# Nanobody variants against a RelE/ParE family toxin

The target was a bacterial toxin of the RelE/ParE family, from a type II toxin-antitoxin system. Its binding site spanned helices near the N-terminus and a neighbouring stretch of strands.

Target sequence: MDKIEKALRKLSPAERKSIKAVLRKIIKREIEGLDIKKLKGRGDIFRVRKGNIRIIYRVNNGETHILNISRRNEQTYDL

Starting nanobody (VHH, 124 residues): EVQLLESGGGEVQPGGSLRLSCAASGFSFFLKAMSWYRQAPGKQREWVSTIGLAGKTEYAESVKGRFTISRDNAKNTLYLQMSSLRAEDTAVYYCARLDPRRRDYENPANYDVWGQGTLVTVKP

Predicted starting complex, target first:
């Protein structure tokens, strides 16, 4: 089981549903209203927050990759 | 468990068409970049095409204009529409899931799940 699937399975059913909805929005580029920030001065890596949960993702040449899902009080994300 | 299952292979005449399907299970399909690879007898696996999470497609030069990759996230299914088939397209075709930490889709070592393959034979 990969890292993203492991992270999703640690969430409550309600959290998982909410986070999957956010994931679909960032993949479709429907980002209005989302709490998004660019990371580390790089133009291709972003963080979105939903409650205490963070999603780290990359957008490069029209491609989206989900890099990390974690709670705010967990260790720093691994890129 | 995580599985990729290809279907739709068979024999065709040169210039014919086939559509391959790959049924995915056991993971969040919509979160993964997916590829088709092929392997002709005595050769190494060769990248054919990739489709990303947002639907962006890339193709090997040898298949551009003849093959179309697509995905249906509601059905967890990857497709390859093949047309204008040539004898050189004869191979076992595999679907594969790109490791989300990797970006080089033309390197088979970057794929963490492979299907069993479906045989496509284009008659001489």
């Amino acid at each position: 089981m990969d890292k993203i699937e492991k992270a999703l399975r640690k969430l409550s059913p309600a959290e998982r549903k909410s986070i999957k909805a956010v994931l679909r929005k960032i993949i479709k580029r429907e980002i209005e209203g989302l709490d998004i920030k660019k990371l580390k001065g790089r133009g291709d890596i972003f963080r979105v927050r939903k409650g205490n949960i963070r999603i780290i993702y990359r957008v490069n040449n029209g491609e989206t990759h989900i890099l990390n899902i974690s709670r705010r009080n967990e260790q720093t994300y691994d890129l | 468990e995580v599985q990729l299952l290809e279907s739709g292979g068979g024999e065709v005449q040169p210039g014919g068409s086939l559509r391959l399907s790959c049924a995915a299970s056991g993971f969040s399909f919509f979160l993964k970049a997916m590829s088709w690879y092929r392997q002709a007898p005595g050769k190494q696996r060769e990248w054919v095409s990739t489709i990303g999470l947002a639907g962006k497609t890339e193709y090997a030069e040898s298949v551009k204009g003849r093959f179309t990759i697509s995905r249906d996230n509601a059905k967890n299914t990857l497709y390859l529409q093949m047309s204008s088939l040539r004898a050189e397209d004869t191979a076992v075709y595999y679907c594969a899931r790109l490791d989300p930490r990797r970006r080089d889709y033309e390197n088979p070592a970057n794929y963490d799940v492979w299907g069993q393959g479906t045989l496509v034979t284009v008659k001489p």

Numbering is sequential along each chain. In the binder's CDR1, S28 hydrogen-bonded to target E5, F30 lay against the helical residues L23, R24 and I27, L31 met L23, and K32 formed a salt bridge with D2. In CDR2, L53 rested on target I27, while K56 hydrogen-bonded to the N61 backbone and lay along G62 and E63. In CDR3, R103 pressed against the target's like-charged R58.

All structures and binding effects here were computed, and would need confirming by experiment. Each mutant carried replacements in the running best, initially the starting nanobody.

## 1. L53F, R97K, R103K

With L53F, R97K and R103K, the binder was predicted to bind far less avidly. It could not be placed reliably, so its new contacts were unknown. Both lysines preserved positive charge, while phenylalanine added bulk where leucine had met target I27. Crowding there was one possible cause.

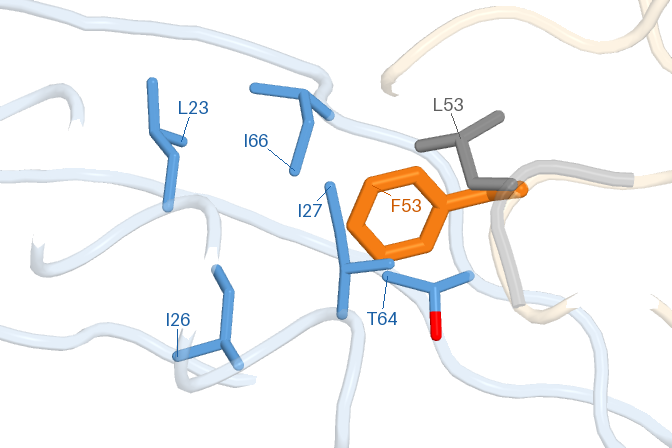
L53F overlaid on the earlier pose near target L23, I27 and I66, with the old side chain gray, the new one orange and target residues blue. Each close-up shows one of several predicted models, with close polar atoms joined by dashes; some don't hold up in repeat predictions, and the text doesn't count them.

## 2. L31Y, G52P, R97G

For L31Y, G52P and R97G, predicted binding deteriorated sharply, and no dependable pose emerged. Tyrosine brought a larger, partly polar group to the position touching target L23, proline restricted the CDR2 backbone, and glycine removed a positive charge near target D2. Any of these could have contributed.

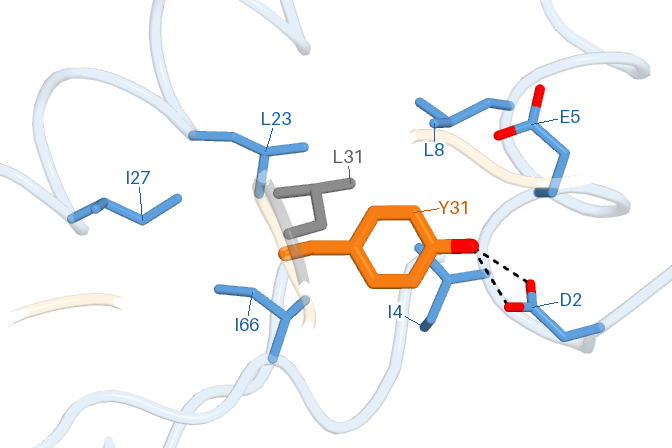
L31Y among target I4, L8, L23 and I27.

## 3. F30L, R103S

Introduced together, F30L and R103S compromised the computed affinity. The pose was uncertain. Serine removed the positive charge beside target R58, but leucine offered less surface than phenylalanine for covering target L23, R24 and I27, which may have outweighed any relief.

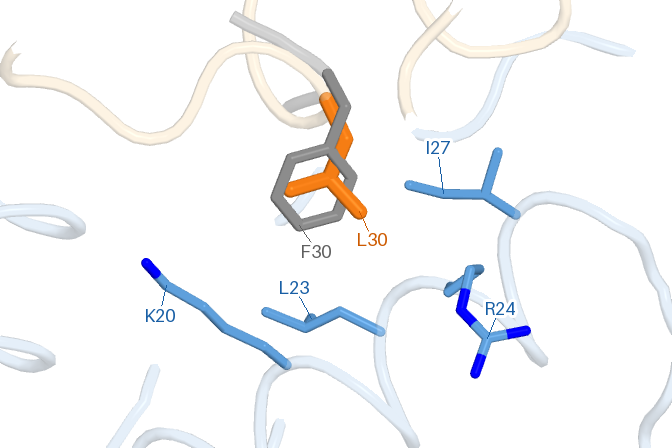
F30L beside target K20, L23, R24 and I27.

## 4. L31F, K32R, R97Y

Carrying L31F, K32R and R97Y, the binder was expected to bind worse than the running best. The replacements enlarged the side chain next to target L23 and altered both basic residues near target D2. Arginine can preserve a salt bridge, but the model was too uncertain to show whether it did.

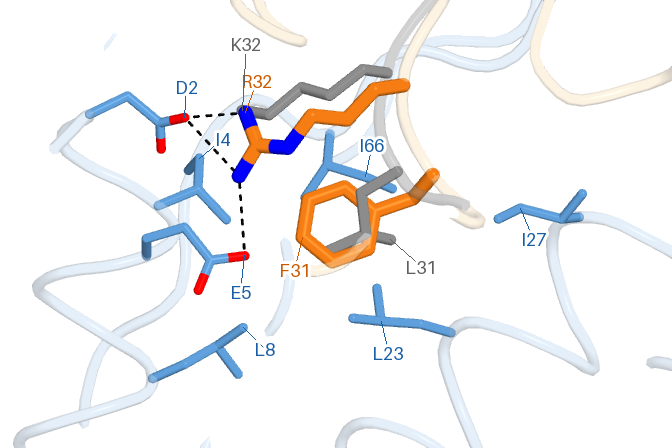
L31F and K32R near target D2, E5 and L23.

## 5. L53Y, P100M, R103Q

The complex bearing L53Y, P100M and R103Q was predicted to be much looser, and its geometry was unresolved. As in mutant 1, an aromatic ring replaced the leucine at target I27 and perhaps fitted poorly. Losing the proline that grazed target H65 may also have changed CDR3's shape.

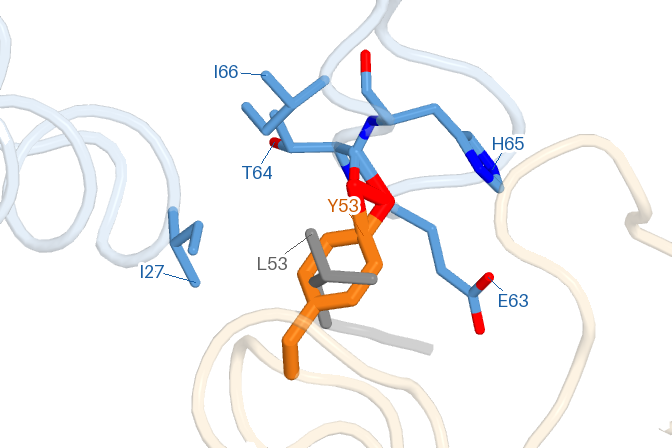
L53Y near target I27, T64 and I66.

## 6. S28K, F30E, R103W

With S28K, F30E and R103W, the modelled binder held the target far less avidly. No trustworthy arrangement was found. The mutant gave up the serine that bonded to target E5 and put a carboxylate at the position covering target L23 and I27, where burying a charge would probably be costly.

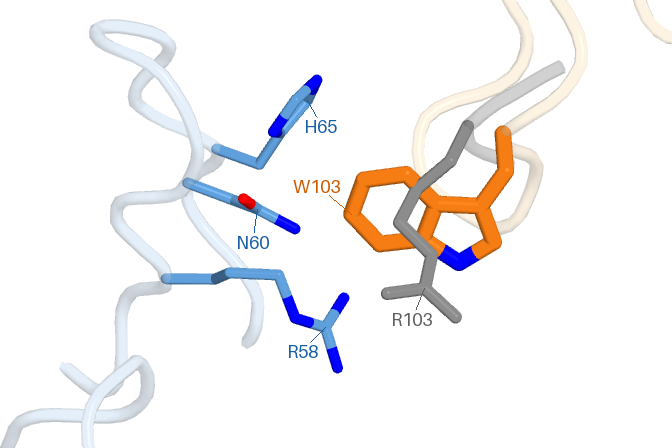
R103W overlaid on the earlier pose near target R58, N60 and H65.

## 7. L31K, A54V, R102Y

After L31K, A54V and R102Y, computed binding deteriorated greatly, leaving the pose in doubt. Binder A54 had only brushed target I27 and G62, and R102 had lacked a steady partner. Exchanging the leucine against target L23 for a charged lysine was therefore a plausible, though unisolated, cause.

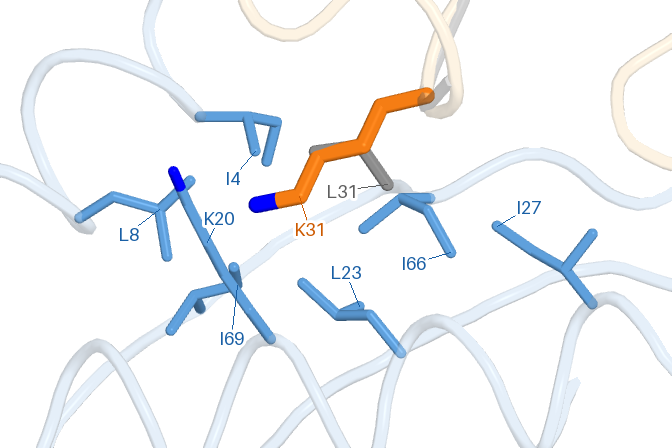
L31K overlaid on the earlier pose among target I4, L8, L23 and I66.

## 8. F27N, G52N, L53T

Together, F27N, G52N and L53T gave a severely compromised predicted affinity, with no reliable placement. Binder F27 and G52 had made only glancing contact with target E5 and E63, respectively. Threonine, shorter and more polar than leucine, may have covered target I27 less well.

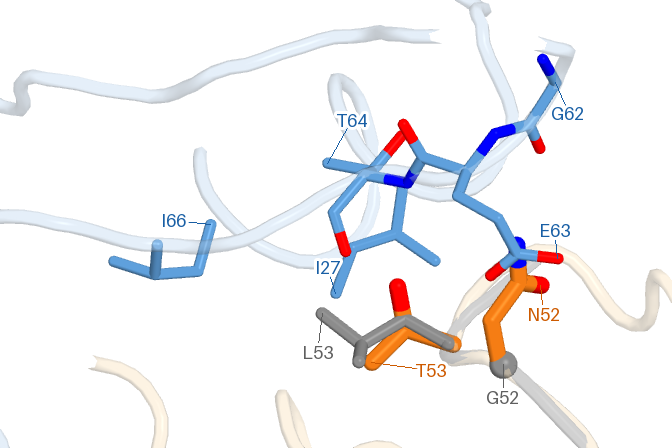
L53T and G52N overlaid on the earlier pose near target I27 and E63.

## 9. S28K, K56A

Carrying S28K and K56A, the binder was predicted to bind far worse. Its new contacts could not be established, but both replacements removed hydrogen-bonding side chains, one at target E5 and one at the N61 backbone. Alanine was probably also too short to lie along target E63.

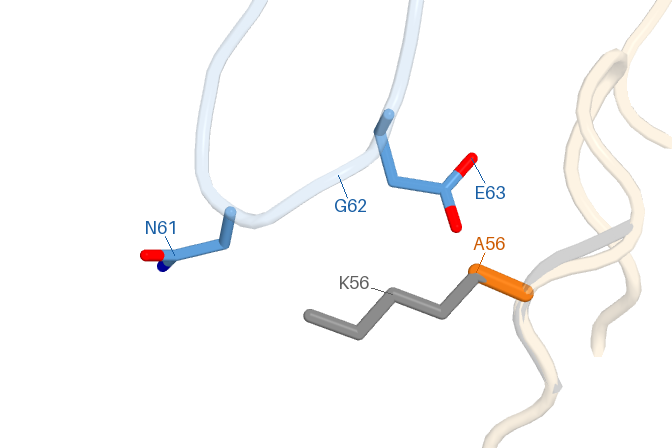
K56A overlaid on the earlier pose beside target N61, G62 and E63.

## 10. F27R, L53I, R103P

The complex with F27R, L53I and R103P was expected to be far looser than with the running best, still the starting nanobody. Isoleucine kept the hydrophobic character of the residue facing target I27 but changed its shape, while arginine added charge to CDR1 and proline constrained CDR3. Without a credible pose, contacts could not explain the loss.

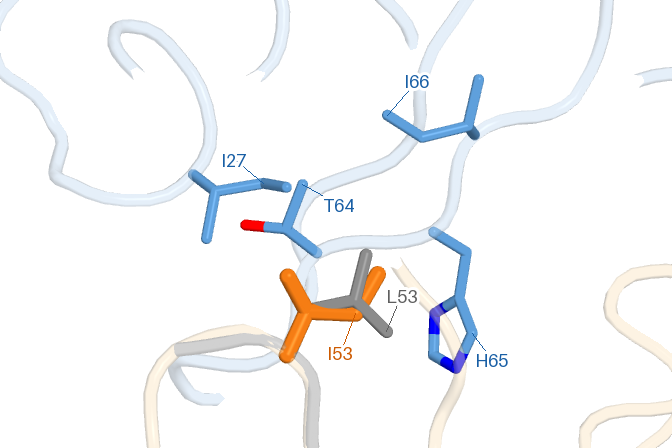
L53I overlaid on the earlier pose near target I27, T64 and I66.

## 11. G52K, E58N, R103T

With G52K, E58N and R103T, the binder was predicted to bind far more avidly, and this mutant became the running best. Binder K52 lay against target E63, which glycine had hardly reached, and T103 removed the like-charge pairing with target R58. Neither T103 nor binder N58 made steady contact, and K56 lost its contact with target G62. Added packing and reduced repulsion were both plausible contributors, although removing R103's charge had not rescued earlier combinations.

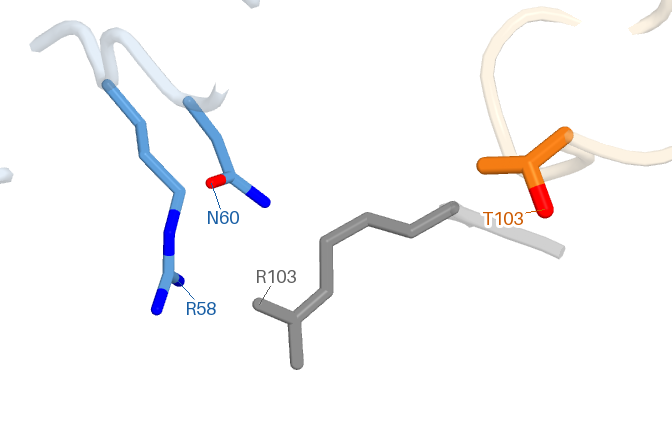
R103T near target R58 and N60.

## 12. A33S, K52G

For A33S and K52G, predicted binding deteriorated relative to the new running best. Returning to glycine removed position 52's contact with target E63. Binder S33 gained a faint touch on target H65, and K56 regained target G62, apparently without compensating. This supported a role for the lysine, although A33S prevented a clean comparison.

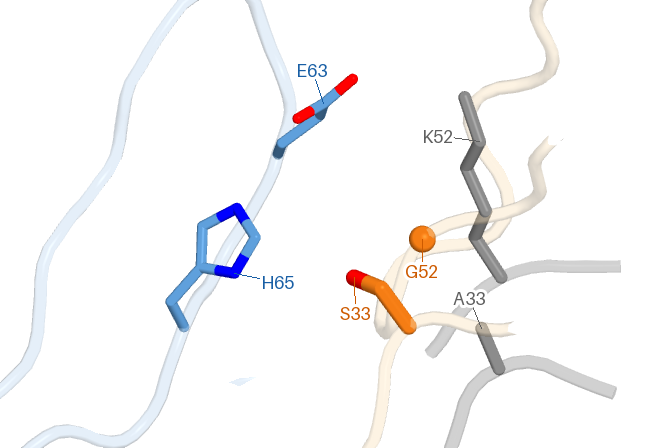
K52G and A33S near target E63 and H65.

## 13. F30Q, L31F

Introducing F30Q and L31F badly compromised the computed affinity, and the binder's position became uncertain. Its F30 had covered target K20, L23, R24 and I27. Lysine and arginine have long hydrocarbon stems, so this patch was probably more hydrophobic than its charges suggested, and a poor match for glutamine. L31F may have added crowding at target L23.

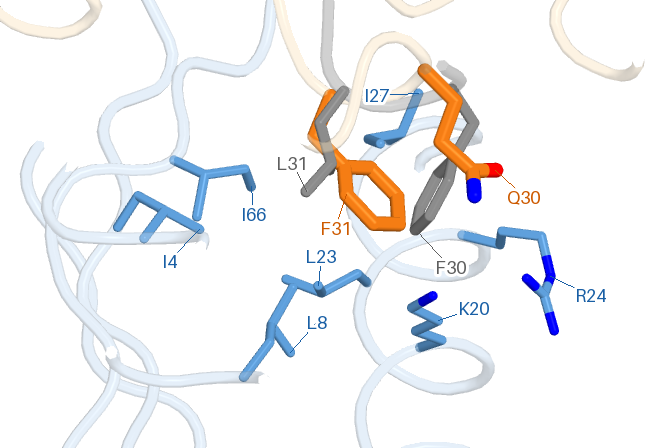
L31F and F30Q beside target K20, L23, R24 and I27.

## 14. G26D, P100Y

Carrying G26D and P100Y, the binder was predicted to bind better, and both replacements were carried forward. Proline had only skimmed target D2, whereas Y100 spread across D2, K3 and I4. Binder D26, like the glycine before it, scarcely reached target R9. The tyrosine's added surface seemed the likelier contributor, even though binder D112 now sat near the like-charged target D2.

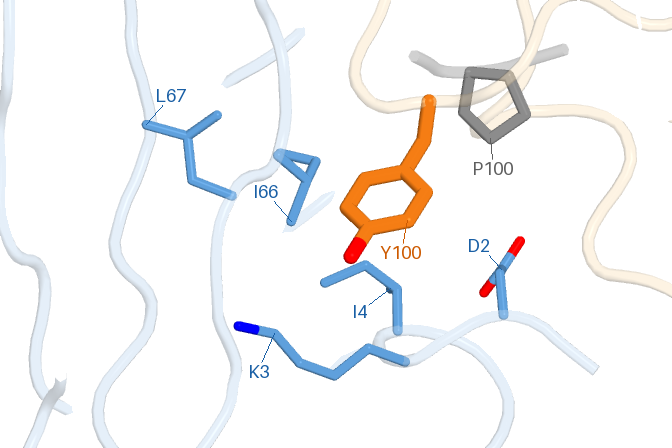
P100Y beside target D2, K3 and I4.

## 15. F27R, F30W, L53R

The complex bearing F27R, F30W and L53R was computed to be much looser, with no well-defined pose. Tryptophan kept an aromatic ring at the position facing the target helix, but two hydrophobic residues became charged. Arginine seemed a particularly poor substitute for the leucine against target I27.

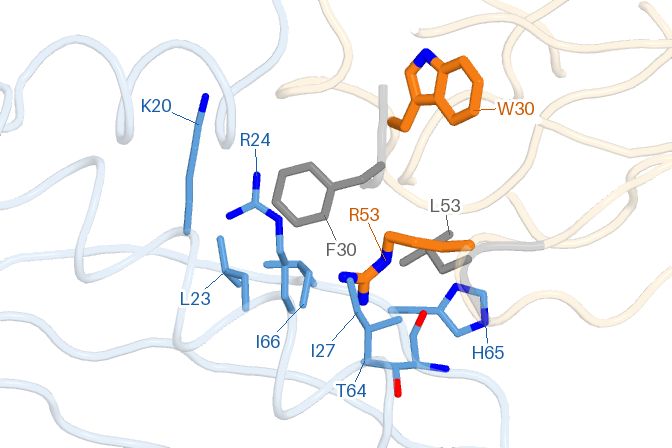
F30W and L53R overlaid on the earlier pose near target L23, R24, I27 and T64.

## 16. F30W, K52F, Y100N

With F30W, K52F and Y100N, the binder was expected to bind more avidly, and it became the running best. W30 covered the same target residues as phenylalanine, suggesting that tryptophan alone had not caused mutant 15's loss. F52 reached target H65 as well as E63, and N100 exchanged tyrosine's packing for a hydrogen bond to the backbone of target I66.

Elsewhere in CDR3, R97 gained a salt bridge with target D2, the R101 backbone bonded to target R58, T103 met target N60, and D112 no longer sat close to target D2. The gain could not be assigned to one replacement.

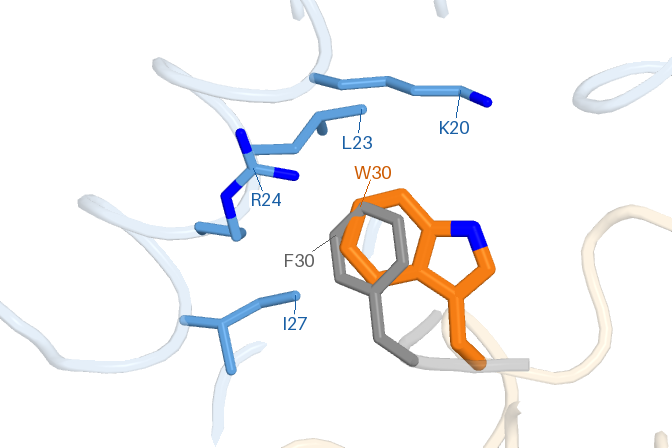
F30W beside target K20, L23, R24 and I27.

## 17. F27H, K56E, R97Y

After F27H, K56E and R97Y, modelled binding deteriorated steeply. The new pose was unreliable, but the old contacts suggested an electrostatic cause. K56E put a negative charge at the position against target E63, and R97Y removed a salt-bridge partner of target D2.

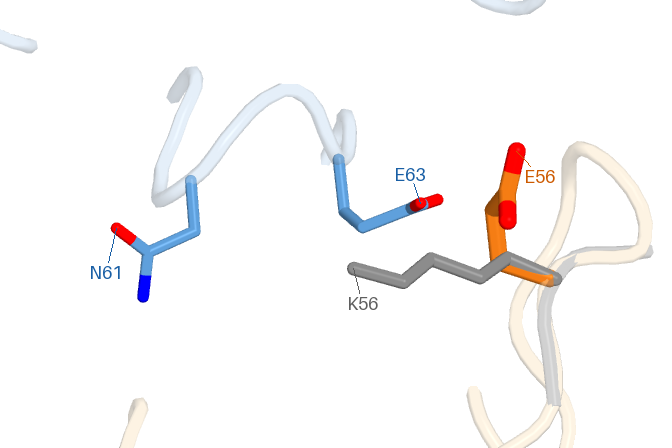
K56E overlaid on the earlier pose near target N61 and E63.

## 18. D26N, F52T, R102T

In combination, D26N, F52T and R102T greatly compromised the predicted affinity. Binder positions 26 and 102 made only marginal contacts before and after. T52 still touched target E63 and added a hydrogen bond to it, but lost H65, while T103 gained a hydrogen bond to target N60. The new bonds apparently could not make up for the aromatic ring, though the other replacements may also have mattered.

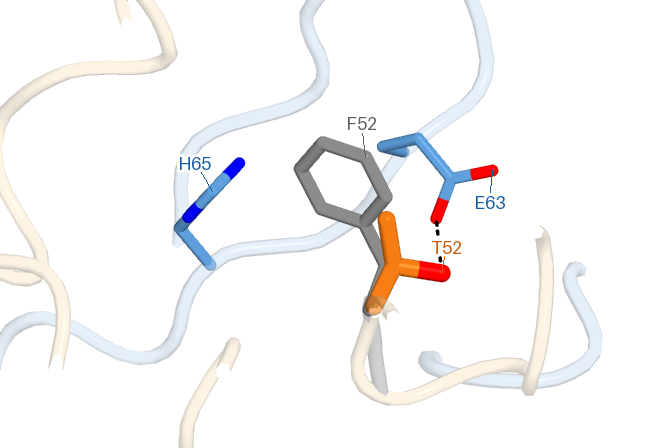
F52T beside target E63 and H65.

## 19. S28T, F52G, R101S

Carrying S28T, F52G and R101S, the binder was predicted to bind worse than the running best. T28 made a backbone hydrogen bond to target E5, S101 kept the backbone bond to target R58, and K56 bonded to the backbone of target N61. Glycine, however, lost the contacts with target E63 and H65, again pointing to the value of a large side chain at 52.

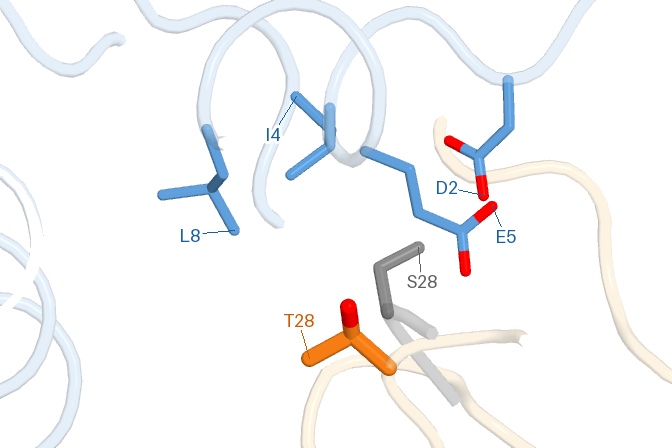
S28T near target D2, I4, E5 and L8.

## The best design and what the predictions favored

Mutant 16 was the best overall, with predicted binding far better than that of the starting nanobody. It differed from the start by G26D, F30W, G52F, E58N, P100N and R103T, and its interface was modelled with confidence.

Final sequence: EVQLLESGGGEVQPGGSLRLSCAASDFSFWLKAMSWYRQAPGKQREWVSTIFLAGKTNYAESVKGRFTISRDNAKNTLYLQMSSLRAEDTAVYYCARLDNRRTDYENPANYDVWGQGTLVTVKP

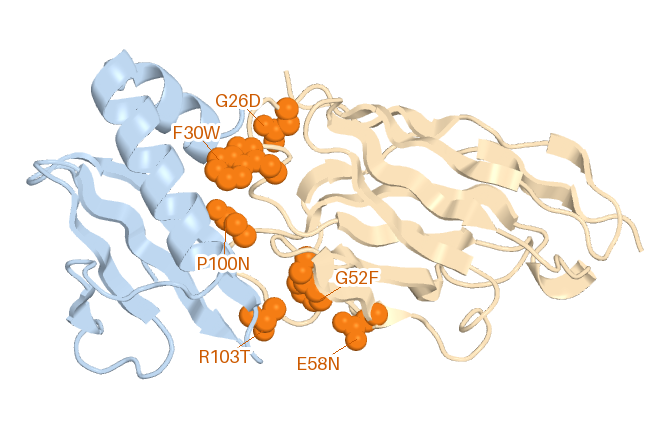
The final complex, with the target pale blue, the binder pale orange and side chains that differ from the start as orange spheres.

On the target's helical patch around L23 and I27, the predictions favored hydrophobic cover: phenylalanine or tryptophan at binder position 30, with leucines at 31 and 53. Over the strands, they favored a large side chain at 52, either lysine against target E63 or, in the best design, phenylalanine spanning E63 and H65. That design also met the strands through N100, the R101 backbone and a small, neutral T103. Its basic residues faced the target's acidic ones, with K32 and R97 at D2 and K56 at E63.

Every mutant combined replacements, so lessons about single positions remained inferences. With that caution, the predictions argued against polar or charged residues at binder positions 30, 31 and 53, small residues at 52, and a positive charge at 103 beside target R58. They also favored leaving binder F27, L31, L53, K56 and R97 alone, since every mutant that altered one of them fell behind the running best.